# Fitting a nanobody around a lysine on a single-stranded DNA-binding protein

A lysine sits on a loop of the single-stranded DNA-binding protein from Granulicatella sp. zg-ZJ, and the nanobody studied here reaches it with all three of its binding loops, CDR1, CDR2 and CDR3. All the structures and effects below come from a structure prediction model, and real binding may differ.

The target sequence, which may be one domain of the protein: MNCVNITGYLTKELSLKILENGTKVLNIRLANNQSKKNTSGEYEVCFFNMVAYNQIAENMCQHLKKGDRIGVTGKLISEQYRDKENRECEITKITIQHVDYLM

The starting nanobody: QVQLQESGGGTVQPGGSLKLSCSAAPESISRISNMGWFRQAPGQEREFVAGINWIVRTRYYADSVKGRFTISRDNAMNAVYLQMNSVKAEDTAVYYCAANDDAESGFSPSNFDYWGQGTQVTVSS

Backbone model:
């Protein structure tokens, strides 16, 4: 089973990309408030990379802005890429399958 | 890019109260993730006082001001306020409003790109 359910806030303005093959891609970074407080009495915050495709990406760009709250259902993916120095790198992202617009 | 306007500084007796305000121009709001207050006394480095992460809506305080200072936000006015209560002589400093566009940054002065001109707060008998 590979399932993620997270609520959080959009940290940046949304920018829709269109790949050469016509695929629409939206990369976001979502801020999630943890339920536990640190030693200073402040809630810890985690940040997650997420990606949406095509209709989901378009709908998110049409309805959402930086600071908006969403609920995400999706799955973890591992992406490989090469950096500027041609070294093999890996990044974990969440592929968005469903969005609740929470405001 | 982000223009910040401070007000409210002045002279206050020990144990007294003072309220500082800082506003951002409406066109700047999309470039703000964190906003808060720093202070610098003569011969000292600029230090964090209190801040708000606008994205996750959490508030942060330096240990030296916890329980005495309260930071608050006014979304309609695009402003933050610092309510300073039970002030002490060591609170005397120039207070700076600052902002950045990095929701993941901490509240170190080096993480902030936009600064107000500063407002003097003097605590004297």
């Amino acid at each position: 089973m590979n399932c993620v359910n997270i609520t959080g806030y959009l940290t940046k303005e949304l920018s829709l990309k269109i790949l050469e093959n016509g695929t629409k891609v939206l990369n976001i970074r979502l801020a999630n408030n943890q339920s536990k407080k640190n030693t200073s009495g402040e809630y810890e915050v985690c940040f997650f990379n997420m990606v949406a495709y095509n209709q989901i990406a378009e709908n998110m760009c049409q309805h959402l802005k930086k600071g908006d709250r969403i609920g995400v259902t999706g799955k973890l993916i591992s992406e490989q890429y090469r950096d500027k120095e041609n070294r093999e790198c890996e990044i974990t992202k969440i592929t968005i399958q469903h969005v609740d617009y929470l405001m | 890019q982000v223009q910040l306007q401070e007000s409210g500084g002045g002279t206050v007796q020990p144990g007294g109260s003072l309220k500082l305000s800082c506003s951002a121009a409406p066109e700047s709001i999309s470039r703000i993730s964190n906003m808060g207050w720093f202070r610098q006394a003569p011969g000292q480095e600029r230090e964090f006082v209190a801040g708000i992460n606008w994205i996750v809506r959490t508030r942060y305080y330096a240990d030296s001001v916890k329980g005495r200072f309260t930071i608050s936000r006014d979304n309609a006015m695009n402003a933050v306020y610092l309510q300073m209560n039970s002030v002490k002589a060591e609170d005397t400093a120039v207070y700076y409003c600052a902002a950045n566009d990095d929701a993941e940054s901490g509240f170190s002065p080096s993480n902030f790109d936009y600064w107000g001109q500063g407002t003097q707060v003097t605590v004297s008998s």

Residues are numbered sequentially along each chain, without an antibody numbering scheme. The lysine is the target's Lys66. It hydrogen-bonds to the nanobody's Ser33 and the backbone of Ser30 and Ile32, forms a salt bridge with Asp101, and lies against Ile55. Nearby, CDR2 rests on the target's Tyr9 and Val45, while CDR3 meets its Thr11, Arg29 and Phe47.

Every mutation is in the nanobody. Each variant is built on and compared with the parent sequence, the best design up to that point.

## CDR2 on the strands, CDR1 at the lysine

The first variant changes Val56 to Asn and Thr58 to Glu. Val56 lies against the target's Val45, and Thr58 only grazes its Asn33. Predicted binding is much weaker, and the model cannot place the nanobody with confidence. Losing valine's nonpolar contact or adding a charge could be responsible, but the pair cannot be separated.

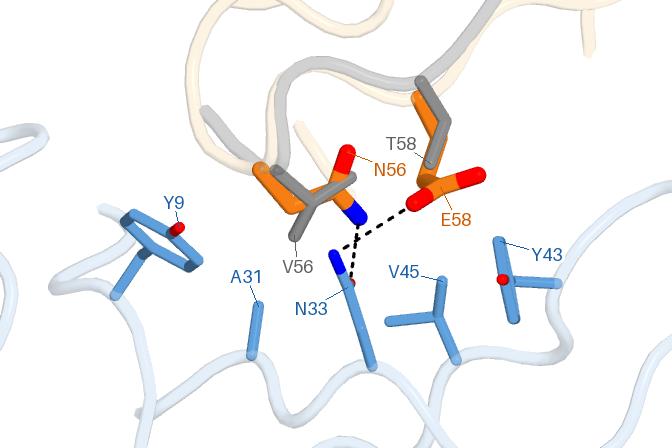
Val56 to Asn and Thr58 to Glu near the target's Asn33 and Val45, with old side chains in gray, new ones in orange and target residues in blue. Throughout, dashed lines are the polar contacts of just the one model drawn; the discussion ignores those that don't recur across predictions.

Ile55 to Val shortens a side chain that leans on the target's Lys66. Predicted binding is about the same, so isoleucine stays. The valine touches the target's Thr11 instead, and hydrogen bonds appear from the Val56 backbone to the target's Asn33 and from Arg57 to its Gly67 backbone, with no net gain.

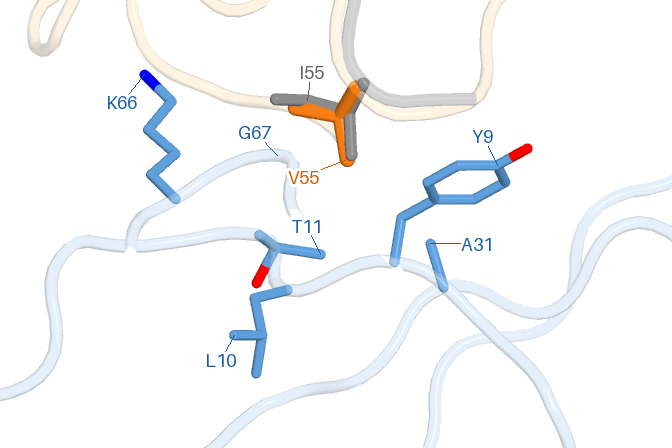
Ile55 to Val, with the target's Thr11, Lys66 and Gly67.

In CDR1, Ser30 to Asp comes together with Ser33 to His. Both serines hydrogen-bond to the target's Lys66, Ser30 through its backbone. The pair is expected to hurt badly, and no reliable pose emerges. Aspartate might seem a natural partner for lysine, but the target's acidic Glu13 is also close, and a histidine ring may not fit where serine does.

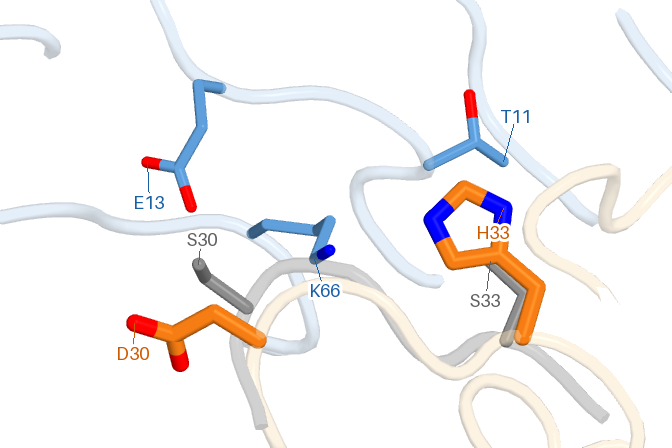
Ser30 to Asp and Ser33 to His, with the target's Thr11, Glu13 and Lys66.

Another variant alters the same two lysine partners, with Ser30 to Asp and Ser33 to Lys. Predicted binding is again far weaker, with the pose uncertain. A new positive charge could repel the target's lysine, although the aspartate shared by both variants could also explain the losses.

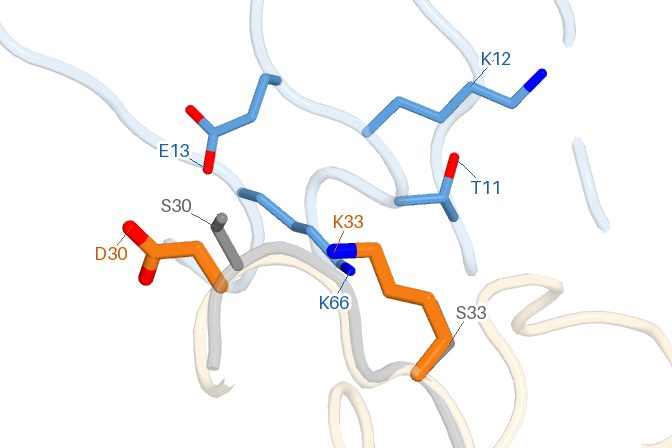
Ser30 to Asp and Ser33 to Lys, laid onto the parent's pose near the target's Glu13 and Lys66.

## Along CDR2 and CDR3

Trp54 to Leu replaces a large CDR2 residue that has no consistent contact with the target. The mutation is expected to help, and it joins the parent sequence. Leucine makes no lasting contact either, so the interface does not explain the gain. The smaller side chain may let the loop settle differently.

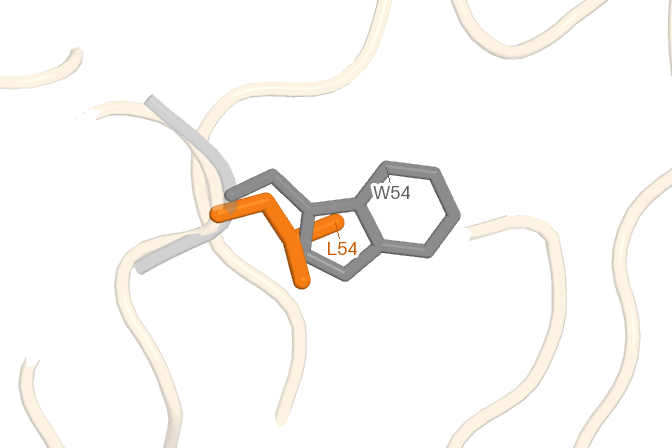
Trp54 to Leu, with no target residue close enough to draw.

Ala103 to Arg puts a long, charged side chain where a methyl group meets the target's Thr11. Predicted binding is much weaker, and the model finds no convincing arrangement. There may be too little room here, and the target's nearby Arg29 would be an unwelcoming neighbor for a positive charge.

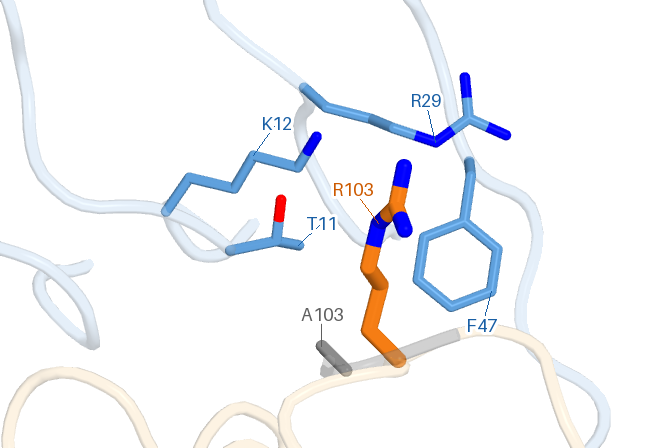
Ala103 to Arg, with the target's Thr11, Arg29 and Phe47.

Next come Thr58 to Leu and Arg59 to Pro. In the current parent sequence, Thr58 rests against the target's Glu42 and Arg59 forms a salt bridge with it. Predicted binding is stronger, and both mutations are carried forward. Leu58 lies against the target's Tyr43, Pro59 has no regular partner, and Arg57 gains a hydrogen bond to the target's Gly67 backbone. Nonpolar contact with the tyrosine or a stiffer backbone may outweigh the lost salt bridge, but neither mutation can be credited alone.

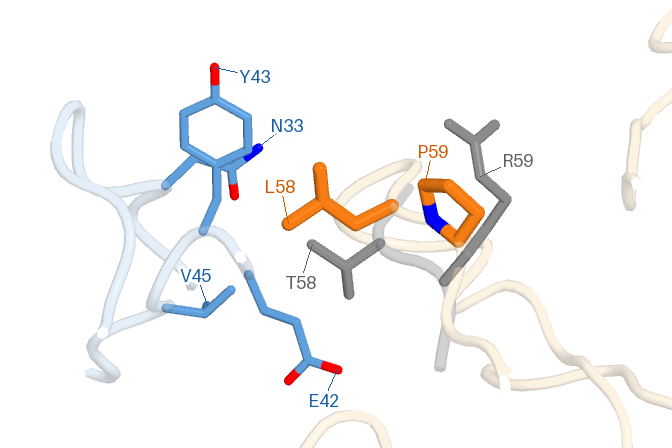
Thr58 to Leu and Arg59 to Pro, with the target's Asn33, Glu42 and Tyr43.

Phe112 to Met changes a CDR3 residue that makes no sustained contact with the target. It is expected to make little difference, and phenylalanine is kept. Methionine also stays clear of the target, which probably explains the indifference.

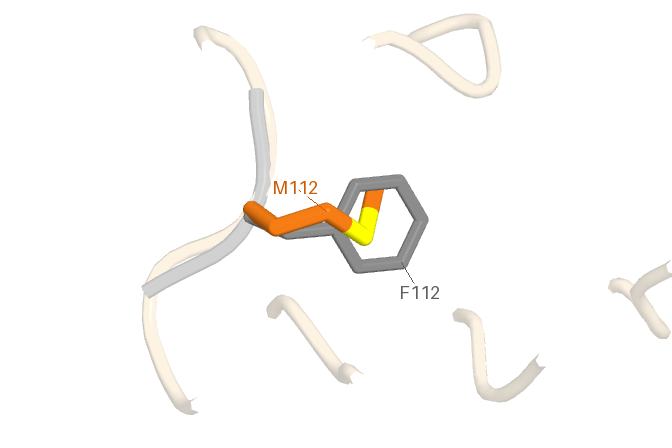
Phe112 to Met, with no target residue within drawing range.

Val56 to Leu lengthens a side chain that now sits against the target's Asn33 and Val45, while its backbone hydrogen-bonds to Asn33. This is expected to hurt, so valine remains. Leucine keeps the hydrogen bond and the Val45 contact but trades packing against Asn33 for the target's Ala31. The spot may prefer a shorter side chain that branches at the beta carbon, next to the backbone.

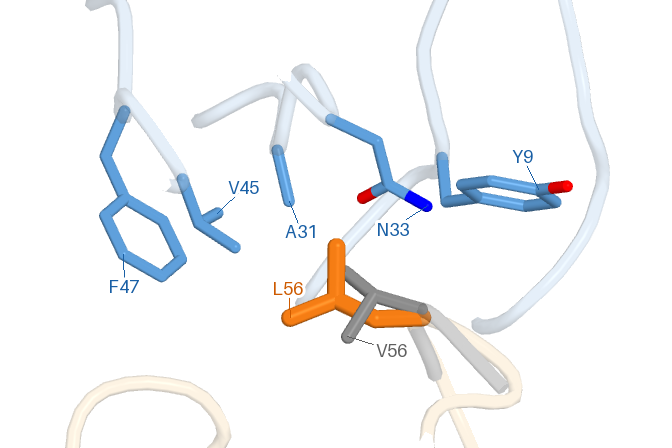
Val56 to Leu, with the target's Ala31, Asn33 and Val45.

## Around Thr11 and Tyr9

Ile32 to Tyr is paired with Ala103 to Leu. The Ile32 backbone hydrogen-bonds to the target's Lys66, and Ala103 touches its Thr11. Predicted binding turns out far weaker, without a dependable pose. Both mutations add bulk, and crowding at 103 would fit the arginine result, though the tyrosine may share the blame.

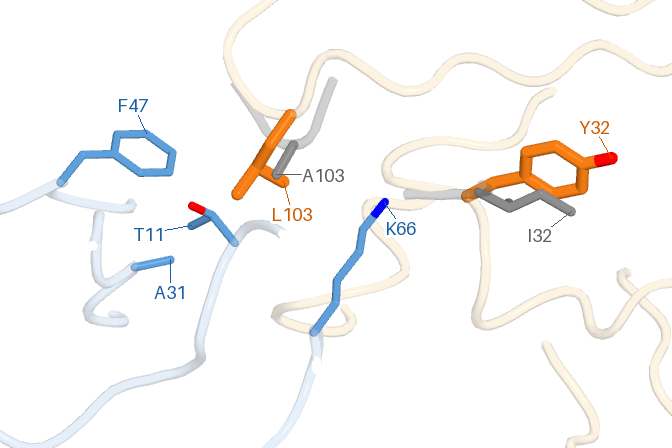
Ile32 to Tyr and Ala103 to Leu, with the target's Thr11, Phe47 and Lys66.

Ile55 to Val returns in the updated parent sequence, where isoleucine touches both Thr11 and Lys66 of the target. Predicted binding is again essentially unchanged, and the parent stands. Valine keeps only Thr11, while Ser30 picks up the target's Glu13 and Val56 its Tyr9. Either branched nonpolar residue seems adequate.

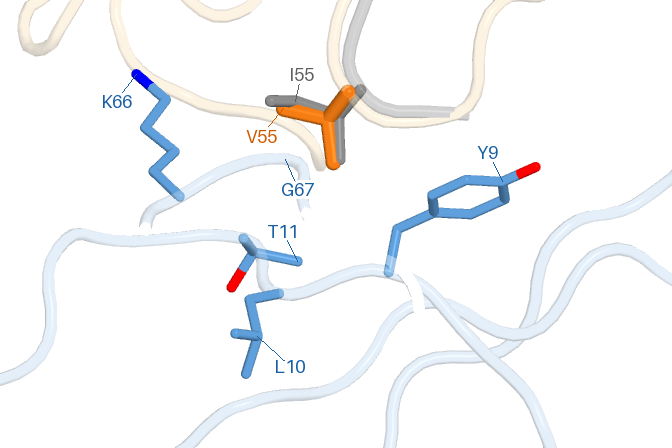
Ile55 to Val, with the target's Tyr9, Thr11 and Lys66.

One variant combines Ser30 to Lys with Val56 to Phe. Ser30 offers its backbone to the target's Lys66, and Val56 contacts its Asn33 and Val45. The combination is expected to hurt and is dropped. Both positions keep their backbone hydrogen bonds, and the ring spreads across the target's Tyr9, Ala31, Val45 and Phe47. Ile55 reaches the target's Gly67, but Ile32 loses its bond to Lys66. The ring may shift the nanobody, or the added charge may disturb CDR1.

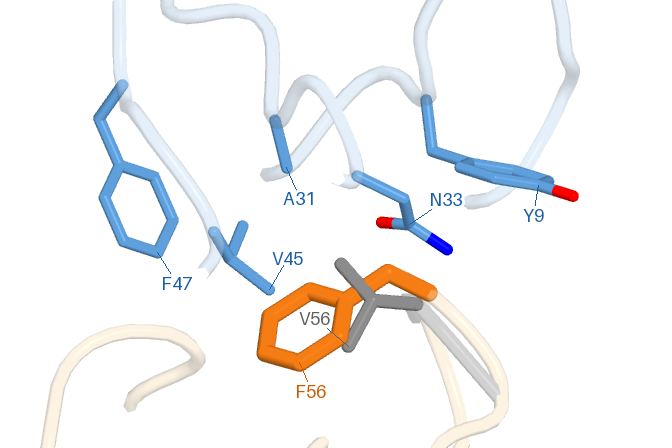
Val56 to Phe, with the target's Tyr9, Ala31, Val45 and Phe47.

Val56 to Phe is also tried with Arg57 to Met. Beside the valine's contacts with the target's Asn33 and Val45, Arg57 lies on its Tyr9 and hydrogen-bonds to its Gly67 backbone. Here predicted binding is much weaker, and neither mutation is kept. The ring covers the same patch as before, but its backbone bond to Asn33 is gone. Methionine holds nothing consistently, and Ile55 now touches Tyr9. Losing arginine's hydrogen-bonding tip plausibly adds to the cost, although no variant tests that alone.

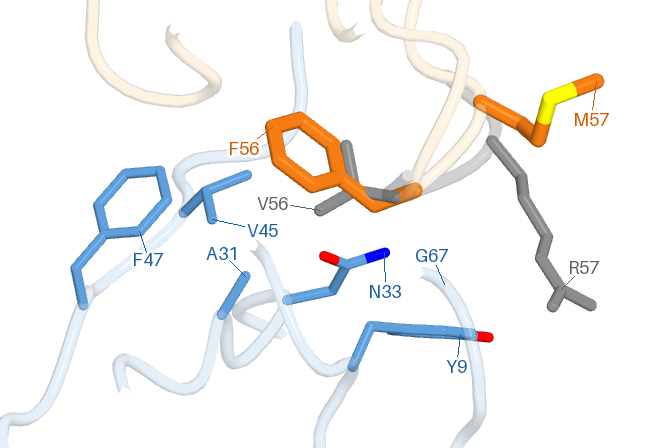
Val56 to Phe and Arg57 to Met, with the target's Tyr9, Asn33, Val45 and Gly67.

## The lysine's surroundings and the neighboring strands

Met35 to Ile alters a CDR1 residue with no stable target contact. The expected effect is negligible, and methionine stays. Isoleucine also has no regular partner on the target, and Val56 stops packing against the target's Asn33 at no apparent cost.

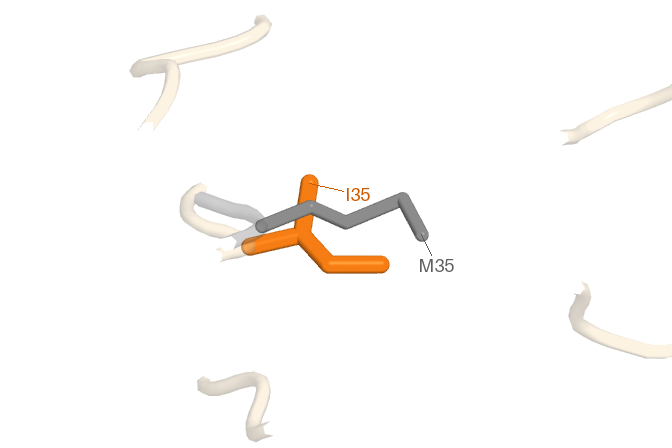
Met35 to Ile, with no target residue near enough to show.

Ala103 to Ile, on its own, enlarges the residue facing the target's Thr11. It is expected to hurt a great deal and is discarded. Isoleucine touches both Thr11 and the target's Phe47. Meanwhile Ile55 leaves Thr11 and gains the target's Gly67, and Glu104 stops packing against its Arg29. Together with the arginine and leucine variants, this suggests that bulk at 103 pushes neighbors out of place.

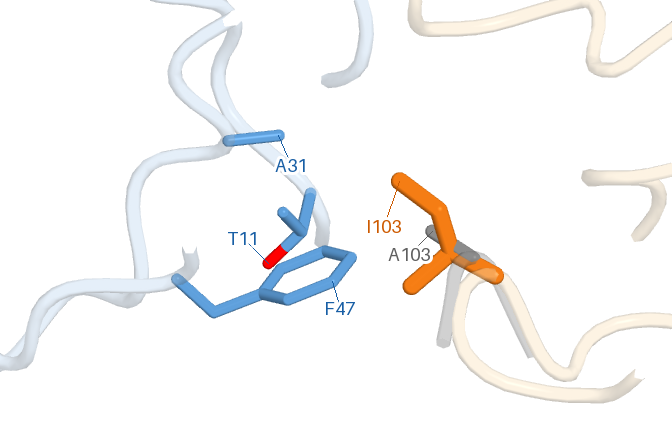
Ala103 to Ile, with the target's Thr11, Ala31 and Phe47.

Arg31 to Lys swaps one positive residue for another at a position that just brushes the target's Lys66. Predicted binding holds about level, so arginine is retained. The new side chain makes equally faint contact, which probably leaves little to gain or lose.

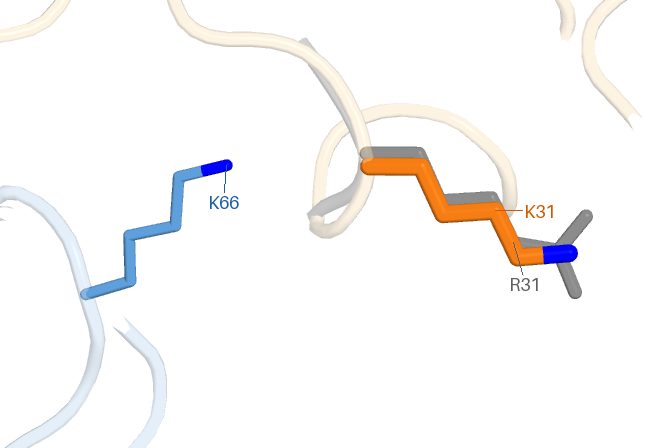
Arg31 to Lys, beside the target's Lys66.

Ser33 to Val removes a hydroxyl from a residue that hydrogen-bonds to the target's Lys66. Predicted binding is far weaker, and serine stays. Valine hardly reaches the lysine, which also loses its bond to Ile32 and its salt bridge with Asp101. Tyr60 comes off the target's Glu42, while Ile55 gains its Tyr9 and Gly67. A small polar residue appears to organize the lysine's other partners, which also fits the histidine and lysine variants.

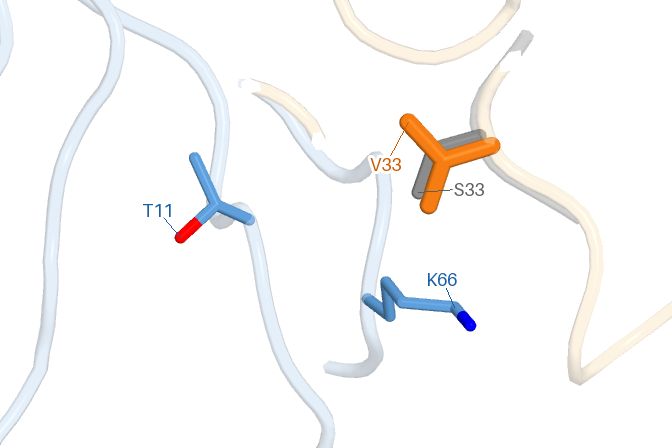
Ser33 to Val, with the target's Thr11 and Lys66.

Val56 to Thr replaces a methyl with a hydroxyl on the residue touching the target's Asn33 and Val45. With this mutation predicted binding is stronger, and it is kept. Threonine preserves the backbone hydrogen bond to Asn33 and the Val45 contact, while Leu58 takes over packing against Asn33. It retains valine's compact, beta-branched shape, unlike asparagine, leucine or phenylalanine, and its hydroxyl may suit the partly polar surroundings.

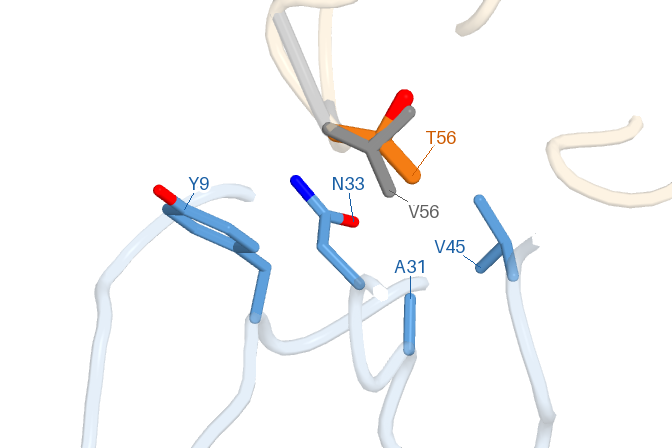
Val56 to Thr, with the target's Tyr9, Asn33 and Val45.

## The whole interface

The best design carries Trp54 to Leu, Val56 to Thr, Thr58 to Leu and Arg59 to Pro, all in CDR2. Its predicted binding is far stronger than the starting nanobody's, and the modelled interface is confident.

Its sequence: QVQLQESGGGTVQPGGSLKLSCSAAPESISRISNMGWFRQAPGQEREFVAGINLITRLPYYADSVKGRFTISRDNAMNAVYLQMNSVKAEDTAVYYCAANDDAESGFSPSNFDYWGQGTQVTVSS

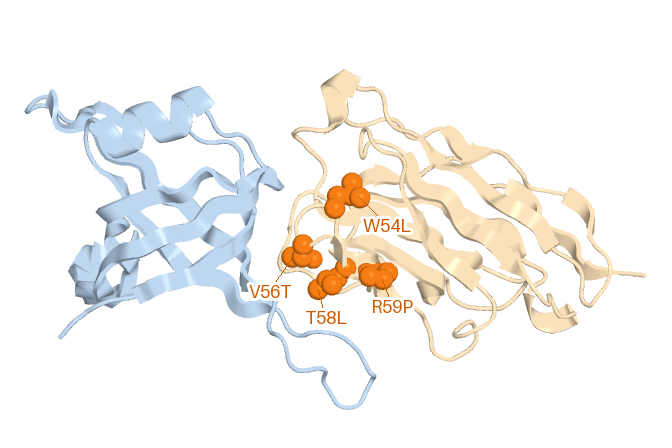
The final complex, with the target in pale blue, the nanobody in pale orange and side chains that differ from the start as orange spheres.

The predictions favor a binder that surrounds the target's Lys66 with polar partners: the backbone at positions 30 and 32, a small hydroxyl side chain at 33 and an acid at 101. Isoleucine or valine serves at 55. In CDR3, they favor alanine at 103 against the target's Thr11. Glu104, never varied, pairs with the target's Arg29 and rests on its Phe47.

Along CDR2, they favor a compact, beta-branched residue at 56, preferably threonine, by the target's Asn33 and Val45. Arg57 spans the target's Tyr9 and Gly67, and Leu58, introduced together with Pro59, covers its Asn33 and Tyr43. Leucine is preferred to tryptophan at 54, for unclear reasons. At the edge, Tyr60 touches the target's Glu42, and the nanobody's own framework Lys66 hydrogen-bonds to the target's Ser40 backbone.

The changes to avoid are added bulk at 56 or 103 and the loss of serine at 33. In these models, a larger side chain can touch more of the target and still weaken predicted binding.